Reading the interface of a minibinder against a clostridial CYTH domain

How does a small helical protein grip a surface where greasy side chains sit among acids and bases? It has to cover the nonpolar patches while leaving nearby charges either paired or in water. That is the problem posed by this site, formed mostly by strands and partly by a helix of a CYTH domain-containing protein from Clostridia.

Target sequence: MLEVELRTFINKNKYEELLKFFKDKNLRITEEKQITCYFEGDKDFRLMLTDEYCQLWLKDGELHDDAREEQIVKVDNIYKDSLIKMLYKLGYEEEIKWYRVRNSLVWDGIYVTIDYTHGYGYILEVEIQVENDEDIENAKAKLQELFKALNVELTEKSEFKDKFEDYKKNWREYTKDASTNFLTKAVR

Starting binder, 65 residues: MNYPAKERLDPVTFNKVIAHLERWLQAGKPLDKLLDVARRRFSYLLPREKEAVDEIARQFIAENQ

Backbone model:
Amino acid sequence: MLEVELRTFINKNKYEELLKFFKDKNLRITEEKQITCYFEGDKDFRLMLTDEYCQLWLKDGELHDDAREEQIVKVDNIYKDSLIKMLYKLGYEEEIKWYRVRNSLVWDGIYVTIDYTHGYGYILEVEIQVENDEDIENAKAKLQELFKALNVELTEKSEFKDKFEDYKKNWREYTKDASTNFLTKAVR
Amino acid sequence: MNYPAKERLDPVTFNKVIAHLERWLQAGKPLDKLLDVARRRFSYLLPREKEAVDEIARQFIAENQ
Repeated sequence: MLEVELRTFINKNKYEELLKFFKDKNLRITEEKQITCYFEGDKDFRLMLTDEYCQLWLKDGELHDDAREEQIVKVDNIYKDSLIKMLYKLGYEEEIKWYRVRNSLVWDGIYVTIDYTHGYGYILEVEIQVENDEDIENAKAKLQELFKALNVELTEKSEFKDKFEDYKKNWREYTKDASTNFLTKAVR
Repeated sequence: MNYPAKERLDPVTFNKVIAHLERWLQAGKPLDKLLDVARRRFSYLLPREKEAVDEIARQFIAENQ
């Protein structure tokens, strides 16, 4: 199973514009707060926490590649504390934490996310899953057509890398305020 | 389209299920294989959620035959 995705930074005005555009199409937009931890190590290994569940991800390939194989385990929140303790006892340490407000929807079979990530920015992401390597280029072309229809250009890979490295160095300071009571169901 | 079983999924997971089913149909792939493919695609979900995906996929298939 391969995930084909395109992602780009957008500014706040475009973020608001896209949310309105999809609402005007009568598409259901779902908002979810996510805390995602990237662990130190050779592998792209992640833990995501939400108000309703947690997930583990292992992703093959390079970060920011257009297509990556992934392994996923969804875990009920009743096991959250035990899962976190187990990971830390195994020696996993937090490299980065993301505090994200994710707006998600489906348009024409494409999974679309329009995110606000604290201390990082606004991001549009679109993804399609394909079974075969032969389908990657067609899926990528479809995603590029979608970006053109939304009047959105791709952020250059070098700019993405620079912003990511800056966030990796400084995320604790950038997210200091957001880290308090981020998951709203716990606050009520 | 209304899926009663969506009540047993968080909304993000429901959106991913729908995207998968719609993409399969748009690709012109055989509907008689869709249930097995969906079961593999979403095998990481909680057991009660996998039951809901199965119901949604069966309804999707029935409505698109």

Nothing here is measured: the structures are computed, and the effect of each change is inferred from how a predictive model rates the interface. Each mutant is built on and compared with the reference, the best design up to that point. All changes are to the binder.

1. Arg23, in the binder's second helix, rests against target Ile128 and lies near the similarly charged Lys142. What is Arg23Trp likely to do to binding? Likely enhance it, by a large margin. The indole contacts target Gly109, Ile128, Val130, Asn138, Ala139 and Lys142. It probably helps both by removing a repulsion and by covering nonpolar surface between strand and helix. Elsewhere, binder Lys29 and Arg40 form salt bridges with target Asp135 and Glu131, respectively, while binder Arg48 loses its bridge to Asp76. This mutant becomes the reference.

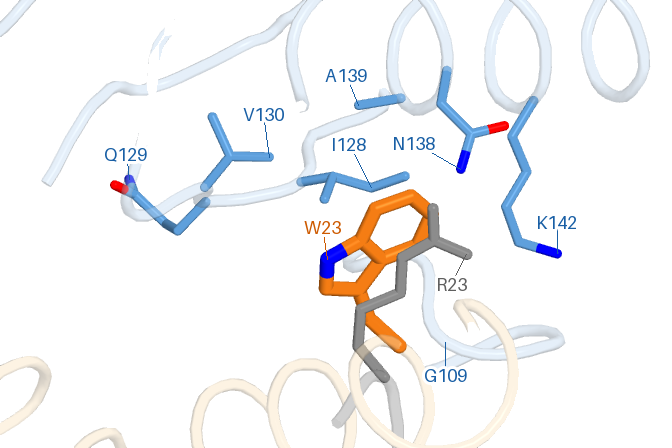
Arg23Trp beside target Ile128, Val130, Ala139 and Lys142, with the old side chain gray, the new one orange and target residues blue. The close-ups each come from a single predicted structure, whose polar contacts are dashed; the text follows the consensus of the predictions, so the two can differ.

2. Binder Asp10, in a loop, touches target Tyr53 and pairs with Lys74, though it also sits near the acidic Glu32. Binder Thr13 hydrogen-bonds to the same lysine. Would Asp10Met with Thr13Lys hurt how this binder sticks? Yes, it is predicted to hurt badly. The model cannot place the mutant reliably, so its contacts are unknown. Replacing partners of Lys74 with a neutral chain and a positive charge is a plausible cause, but the two changes cannot be separated.

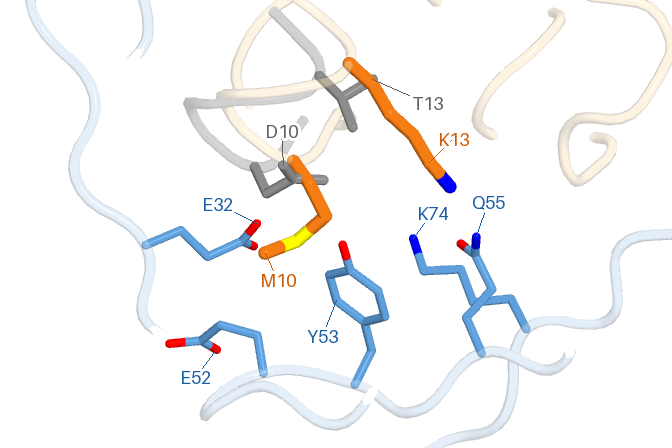
Asp10Met and Thr13Lys with target Glu32, Tyr53 and Lys74.

3. Arg41, in the binder's third helix, lies against target Met1 and Gln129. Glu49, in the fourth, forms a salt bridge with target Lys74. Would Arg41Lys with Glu49Tyr be a step backward? Yes, predicted binding worsens sharply, and no trustworthy arrangement of the complex emerges. Lysine keeps the charge at 41, whereas tyrosine removes another counter-charge from Lys74. That makes position 49 the likelier culprit, although this pair does not prove it.

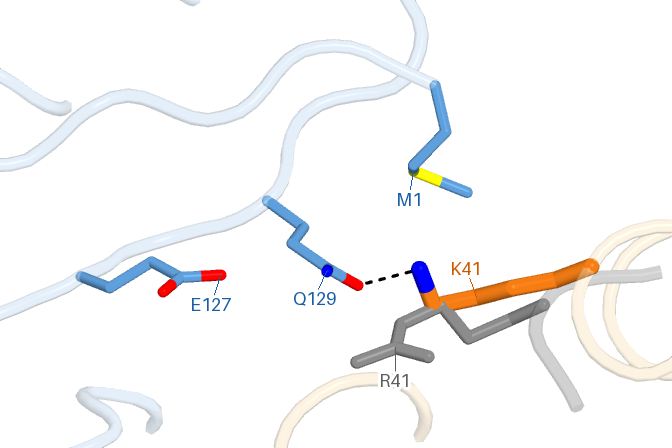
Arg41Lys with target Met1, Glu127 and Gln129.

4. Binder Trp23 spans the patch from target Gly109 and Ile128 to Ala139 and Lys142. Does Trp23Tyr leave affinity intact? Yes, predicted affinity is about the same. Tyrosine keeps Gly109, Ile128 and Lys142 but no longer reaches Val130, Asn138 or Ala139. Binder His20 and Trp24 pick up contacts around target Gln129 and Val130, which may offset this and a few losses elsewhere. An uncharged aromatic ring seems sufficient here. With no clear gain, the reference keeps tryptophan.

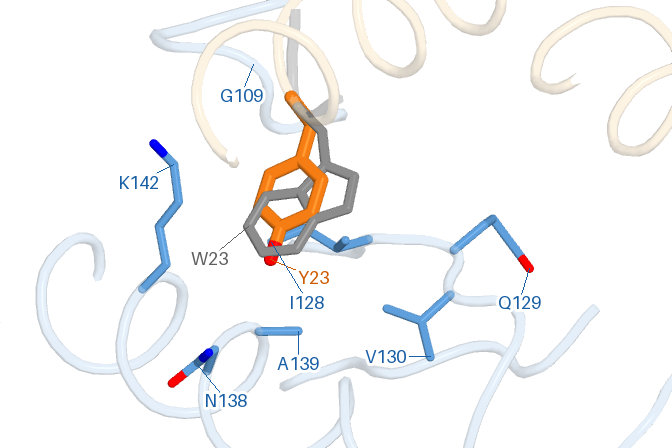
Trp23Tyr with target Gly109, Ile128, Val130 and Lys142.

5. Binder Ala27 only grazes target Asn138. Binder Tyr44, in a loop, lies against target Ile72 and Lys74 and shares a backbone hydrogen bond with the latter. Would Ala27Val with Tyr44Glu count as affinity maturation? No, it severely erodes predicted affinity, and the binder's position becomes too uncertain to read. Glutamate would be a poor cover for Ile72, and the branched valine may fit poorly in the second helix. Either could be responsible.

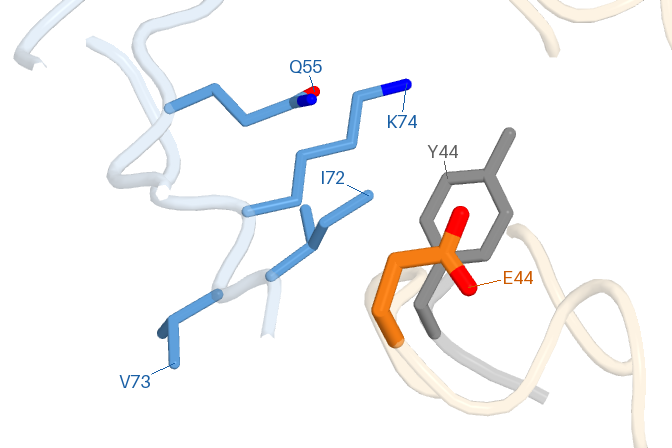
Tyr44Glu with target Gln55, Ile72 and Lys74.

6. Ala38 and Ala57, in the binder's third and fourth helices, make no consistent contact with the target. Is it correct to say that Ala38Met with Ala57Val outperforms the reference? Yes, it is predicted to bind better. Neither new side chain engages the target either. Target Glu131 gains contact with binder Trp24 and trades binder Arg40 for Lys29 as its salt-bridge partner. The larger side chains may adjust how the helices fit together, but the contacts do not establish a cause. Both changes enter the reference, joining Trp23.

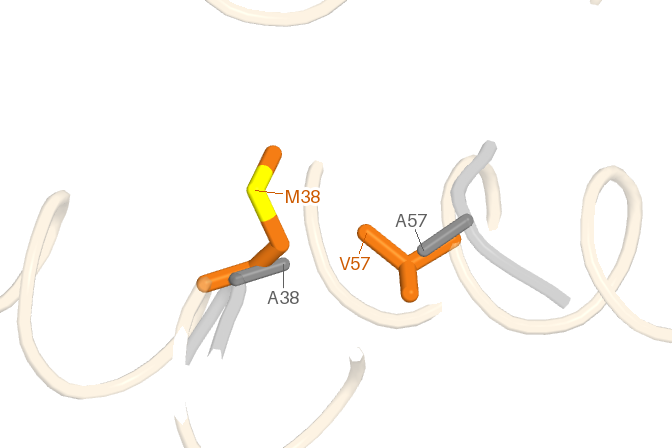
Ala38Met and Ala57Val, with no target residue near enough to draw.

7. Pro11, at the start of the binder's second helix, touches target Thr30. What is Pro11Lys likely to do to binding? Likely nothing much. Lysine touches the same threonine, presumably through its carbon chain, so the proline ring appears dispensable. The reference stays as it is.

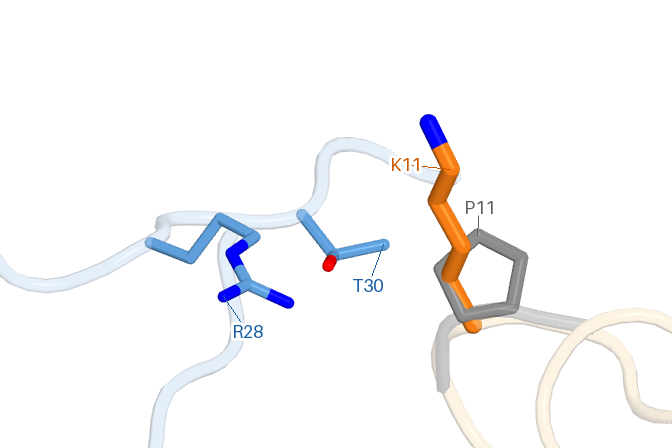
Pro11Lys with target Arg28 and Thr30.

8. Gln26, late in the binder's second helix, hydrogen-bonds to target Asp108 and Lys142. Would Gln26Val hurt binding? No, it likely has no real effect. Valine touches both residues without hydrogen bonding. Meanwhile binder Phe14 and Asn15 engage target Arg28, and binder Glu22 bonds to the Asp108 backbone. These gains may compensate, or the original bonds may offer little over bonds to water. Gln26 is retained.

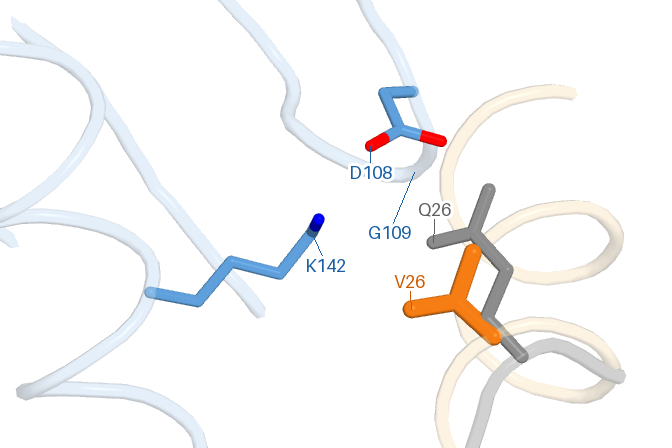
Gln26Val with target Asp108, Gly109 and Lys142.

9. Binder Arg41 contacts target Met1 and Gln129, and binder Arg48, in the fourth helix, again pairs with target Asp76 in the current reference. Would Arg41Glu with Arg48Lys be a step backward? Yes, modelled binding worsens. Glu41 keeps Met1 but loses Gln129, Lys48 holds no lasting contact, and binder Trp23 slips off target Gly109. New contacts from binder His20 and Tyr44 do not make up the difference. Arginine's reach may matter at either site, and an acid at 41 may be unwelcome near target Glu127.

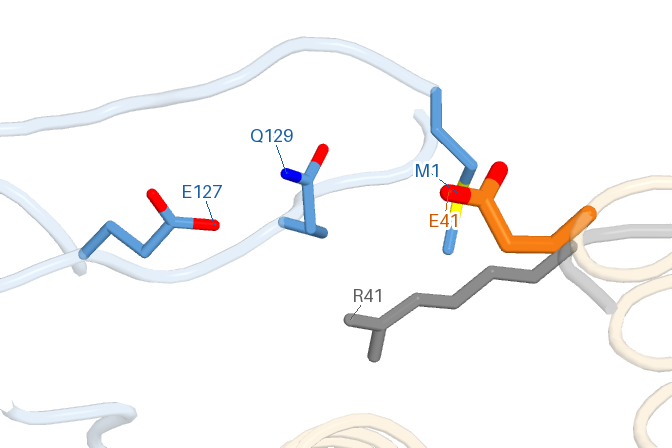
Arg41Glu with target Met1, Glu127 and Gln129.

10. Ile18, in the binder's second helix, leans on target Val106. Does Ile18Leu leave affinity intact? Yes, computed affinity holds. Leucine makes the same contact, and binder Lys29 loses its bridge to target Glu131 at no evident cost. The branching of this nonpolar side chain seems unimportant, and the change is not kept.

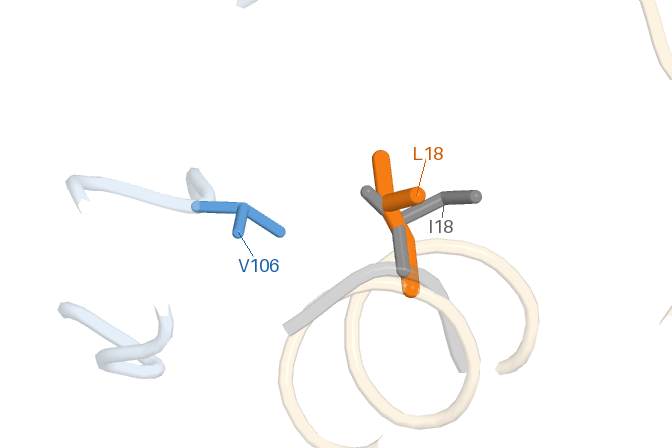
Ile18Leu with target Val106.

11. Asn2, in the binder's opening loop, stays clear of the target. Would Asn2Asp mature affinity? No, predicted affinity stays flat. Aspartate also stays clear, so its charge probably faces only solvent. The reference is unchanged.

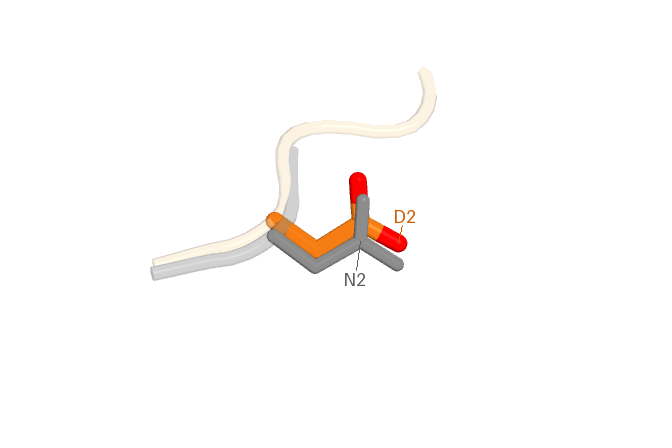
Asn2Asp, with no target residue within drawing range.

12. Binder Ile18 touches target Val106, and Glu22, a helical turn later, hydrogen-bonds to the backbone of target Gly109. Is it correct to say that Ile18Val with Glu22Gln outperforms the reference? No, predicted performance is on par. Valine still reaches Val106, and glutamine keeps the hydrogen bond while settling against Gly109. A neutral amide can bond to backbone too, which may be why the charge is not missed. Neither change is carried forward.

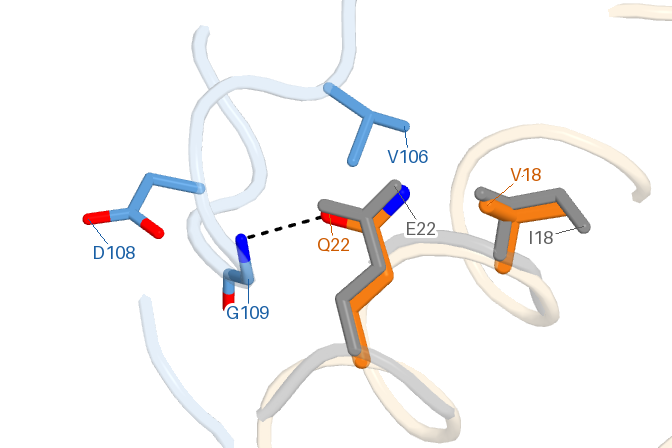
Ile18Val and Glu22Gln with target Val106, Asp108 and Gly109.

13. Lys6, in the binder's first helix, sits near the positive target Arg28. Leu46, in the loop before the fourth helix, rests on target Asp76. What is Lys6Asp with Leu46Ala likely to do to binding? Likely diminish it greatly. Neither new residue holds onto the target, so the charge reversal earns no salt bridge. Binder Thr13 and Tyr44 also lose their hydrogen bonds to target Lys74. Leucine may brace the loop against this strand, though Asp6 could be disturbing the binder as well.

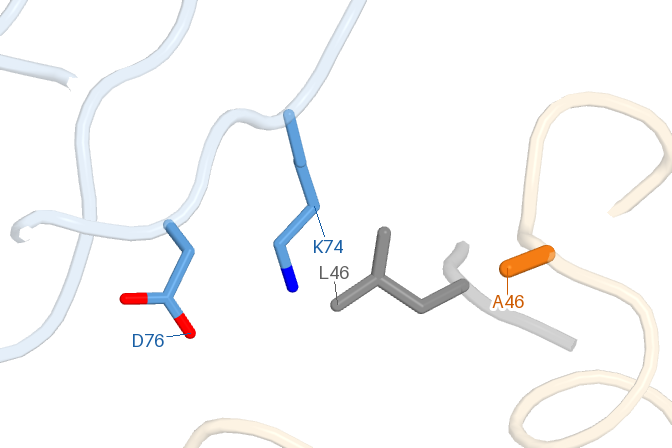
Leu46Ala with target Lys74 and Asp76.

14. In the binder's second helix, Val12 contacts target Glu32 and Glu22 bonds to the backbone of target Gly109. Would Val12Ala with Glu22Pro hurt binding? Yes, a large loss is predicted. Alanine merely brushes target Thr30, Glu32 and Tyr53, and proline touches Gly109 without the hydrogen bond. Binder Trp23, Trp24 and Gln26 lose contacts, although Asp10 and His20 gain some. Proline lacks the backbone NH that a helix needs and probably distorts this stretch, but the smaller residue at 12 may contribute.

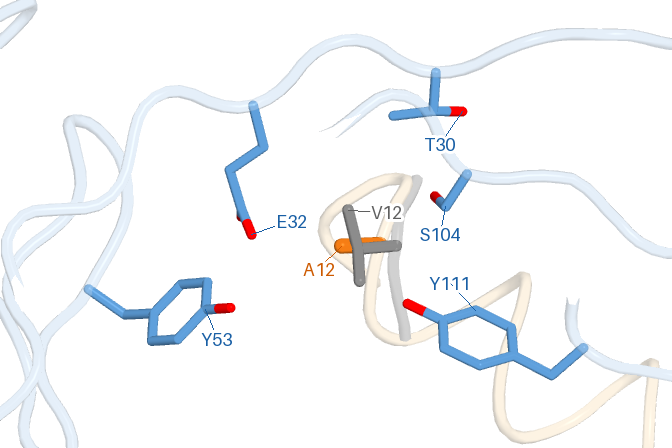
Val12Ala with target Thr30, Glu32 and Tyr53.

15. Binder Pro11 still lies against target Thr30. Would Pro11Leu be a step backward? No, the prediction is more like standing still. Leucine keeps that contact, and binder Phe14 now meets target Arg28. With proline, lysine and leucine all performing alike, this position appears permissive. Proline stays.

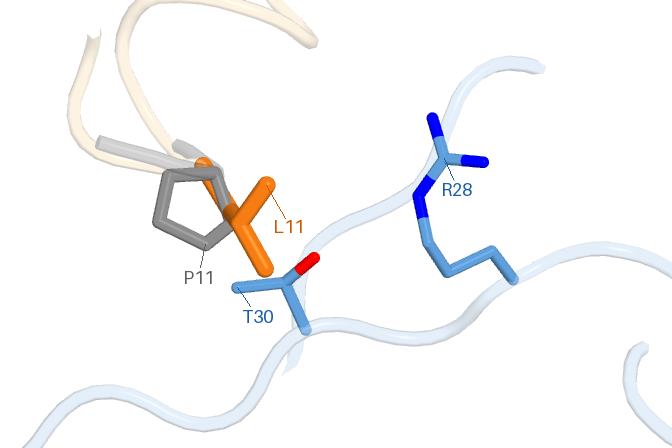
Pro11Leu with target Arg28 and Thr30.

16. Val37, in the binder's third helix, touches target Glu131, and binder Tyr44 covers target Ile72 and Lys74. Does Val37Phe with Tyr44Trp leave affinity intact? No, predicted affinity drops steeply. Phenylalanine adds target Met1 and tryptophan adds Gln55, but the Tyr44 backbone bond to Lys74 is no longer seen, and binder Trp23 loses target Gly109. One or both larger rings may push the binder out of position, so touching more residues need not mean a better fit.

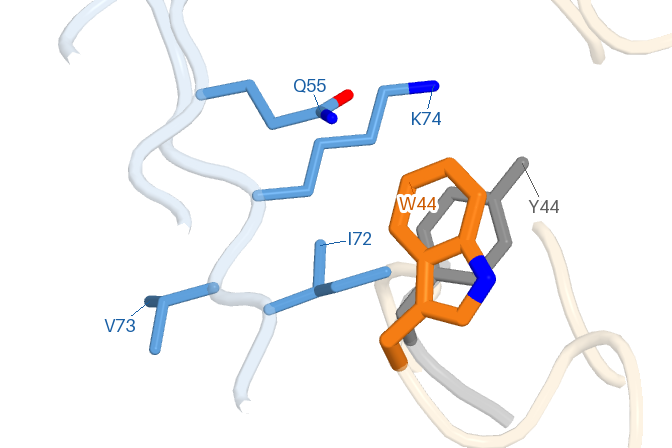
Tyr44Trp with target Gln55, Ile72 and Lys74.

The best design overall is mutant 6, which carries Arg23Trp, Ala38Met and Ala57Val. It is predicted to bind far better than the starting design, and its interface is modelled with confidence.

Final binder: MNYPAKERLDPVTFNKVIAHLEWWLQAGKPLDKLLDVMRRRFSYLLPREKEAVDEIVRQFIAENQ

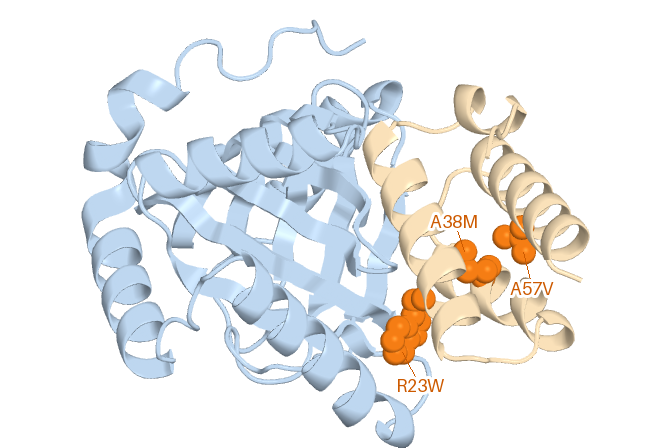
The whole final complex, with the target pale blue, the binder pale orange and side chains that differ from the start as orange spheres.

What does this target want? The predictions most clearly favor an uncharged aromatic residue, tryptophan or tyrosine, at binder position 23, over target Ile128 and beside Lys142. They also favor Met38 and Val57 as a pair, away from the interface. At the other end of the site, they favor keeping binder Asp10, Thr13 and Glu49 as polar partners for target Lys74, with Tyr44 and Leu46 along the same stretch and arginines at 41 and 48. That evidence comes from paired changes, so each residue's share is uncertain.

There is more freedom at binder positions 2, 11 and 26. Position 18 accepts isoleucine, leucine or valine, and 22 accepts glutamate or glutamine. The predictions argue against arginine at 23 and, more tentatively, against proline in the middle of the second helix, stripping Lys74 of its partners, or adding bulk at 37 and 44 together.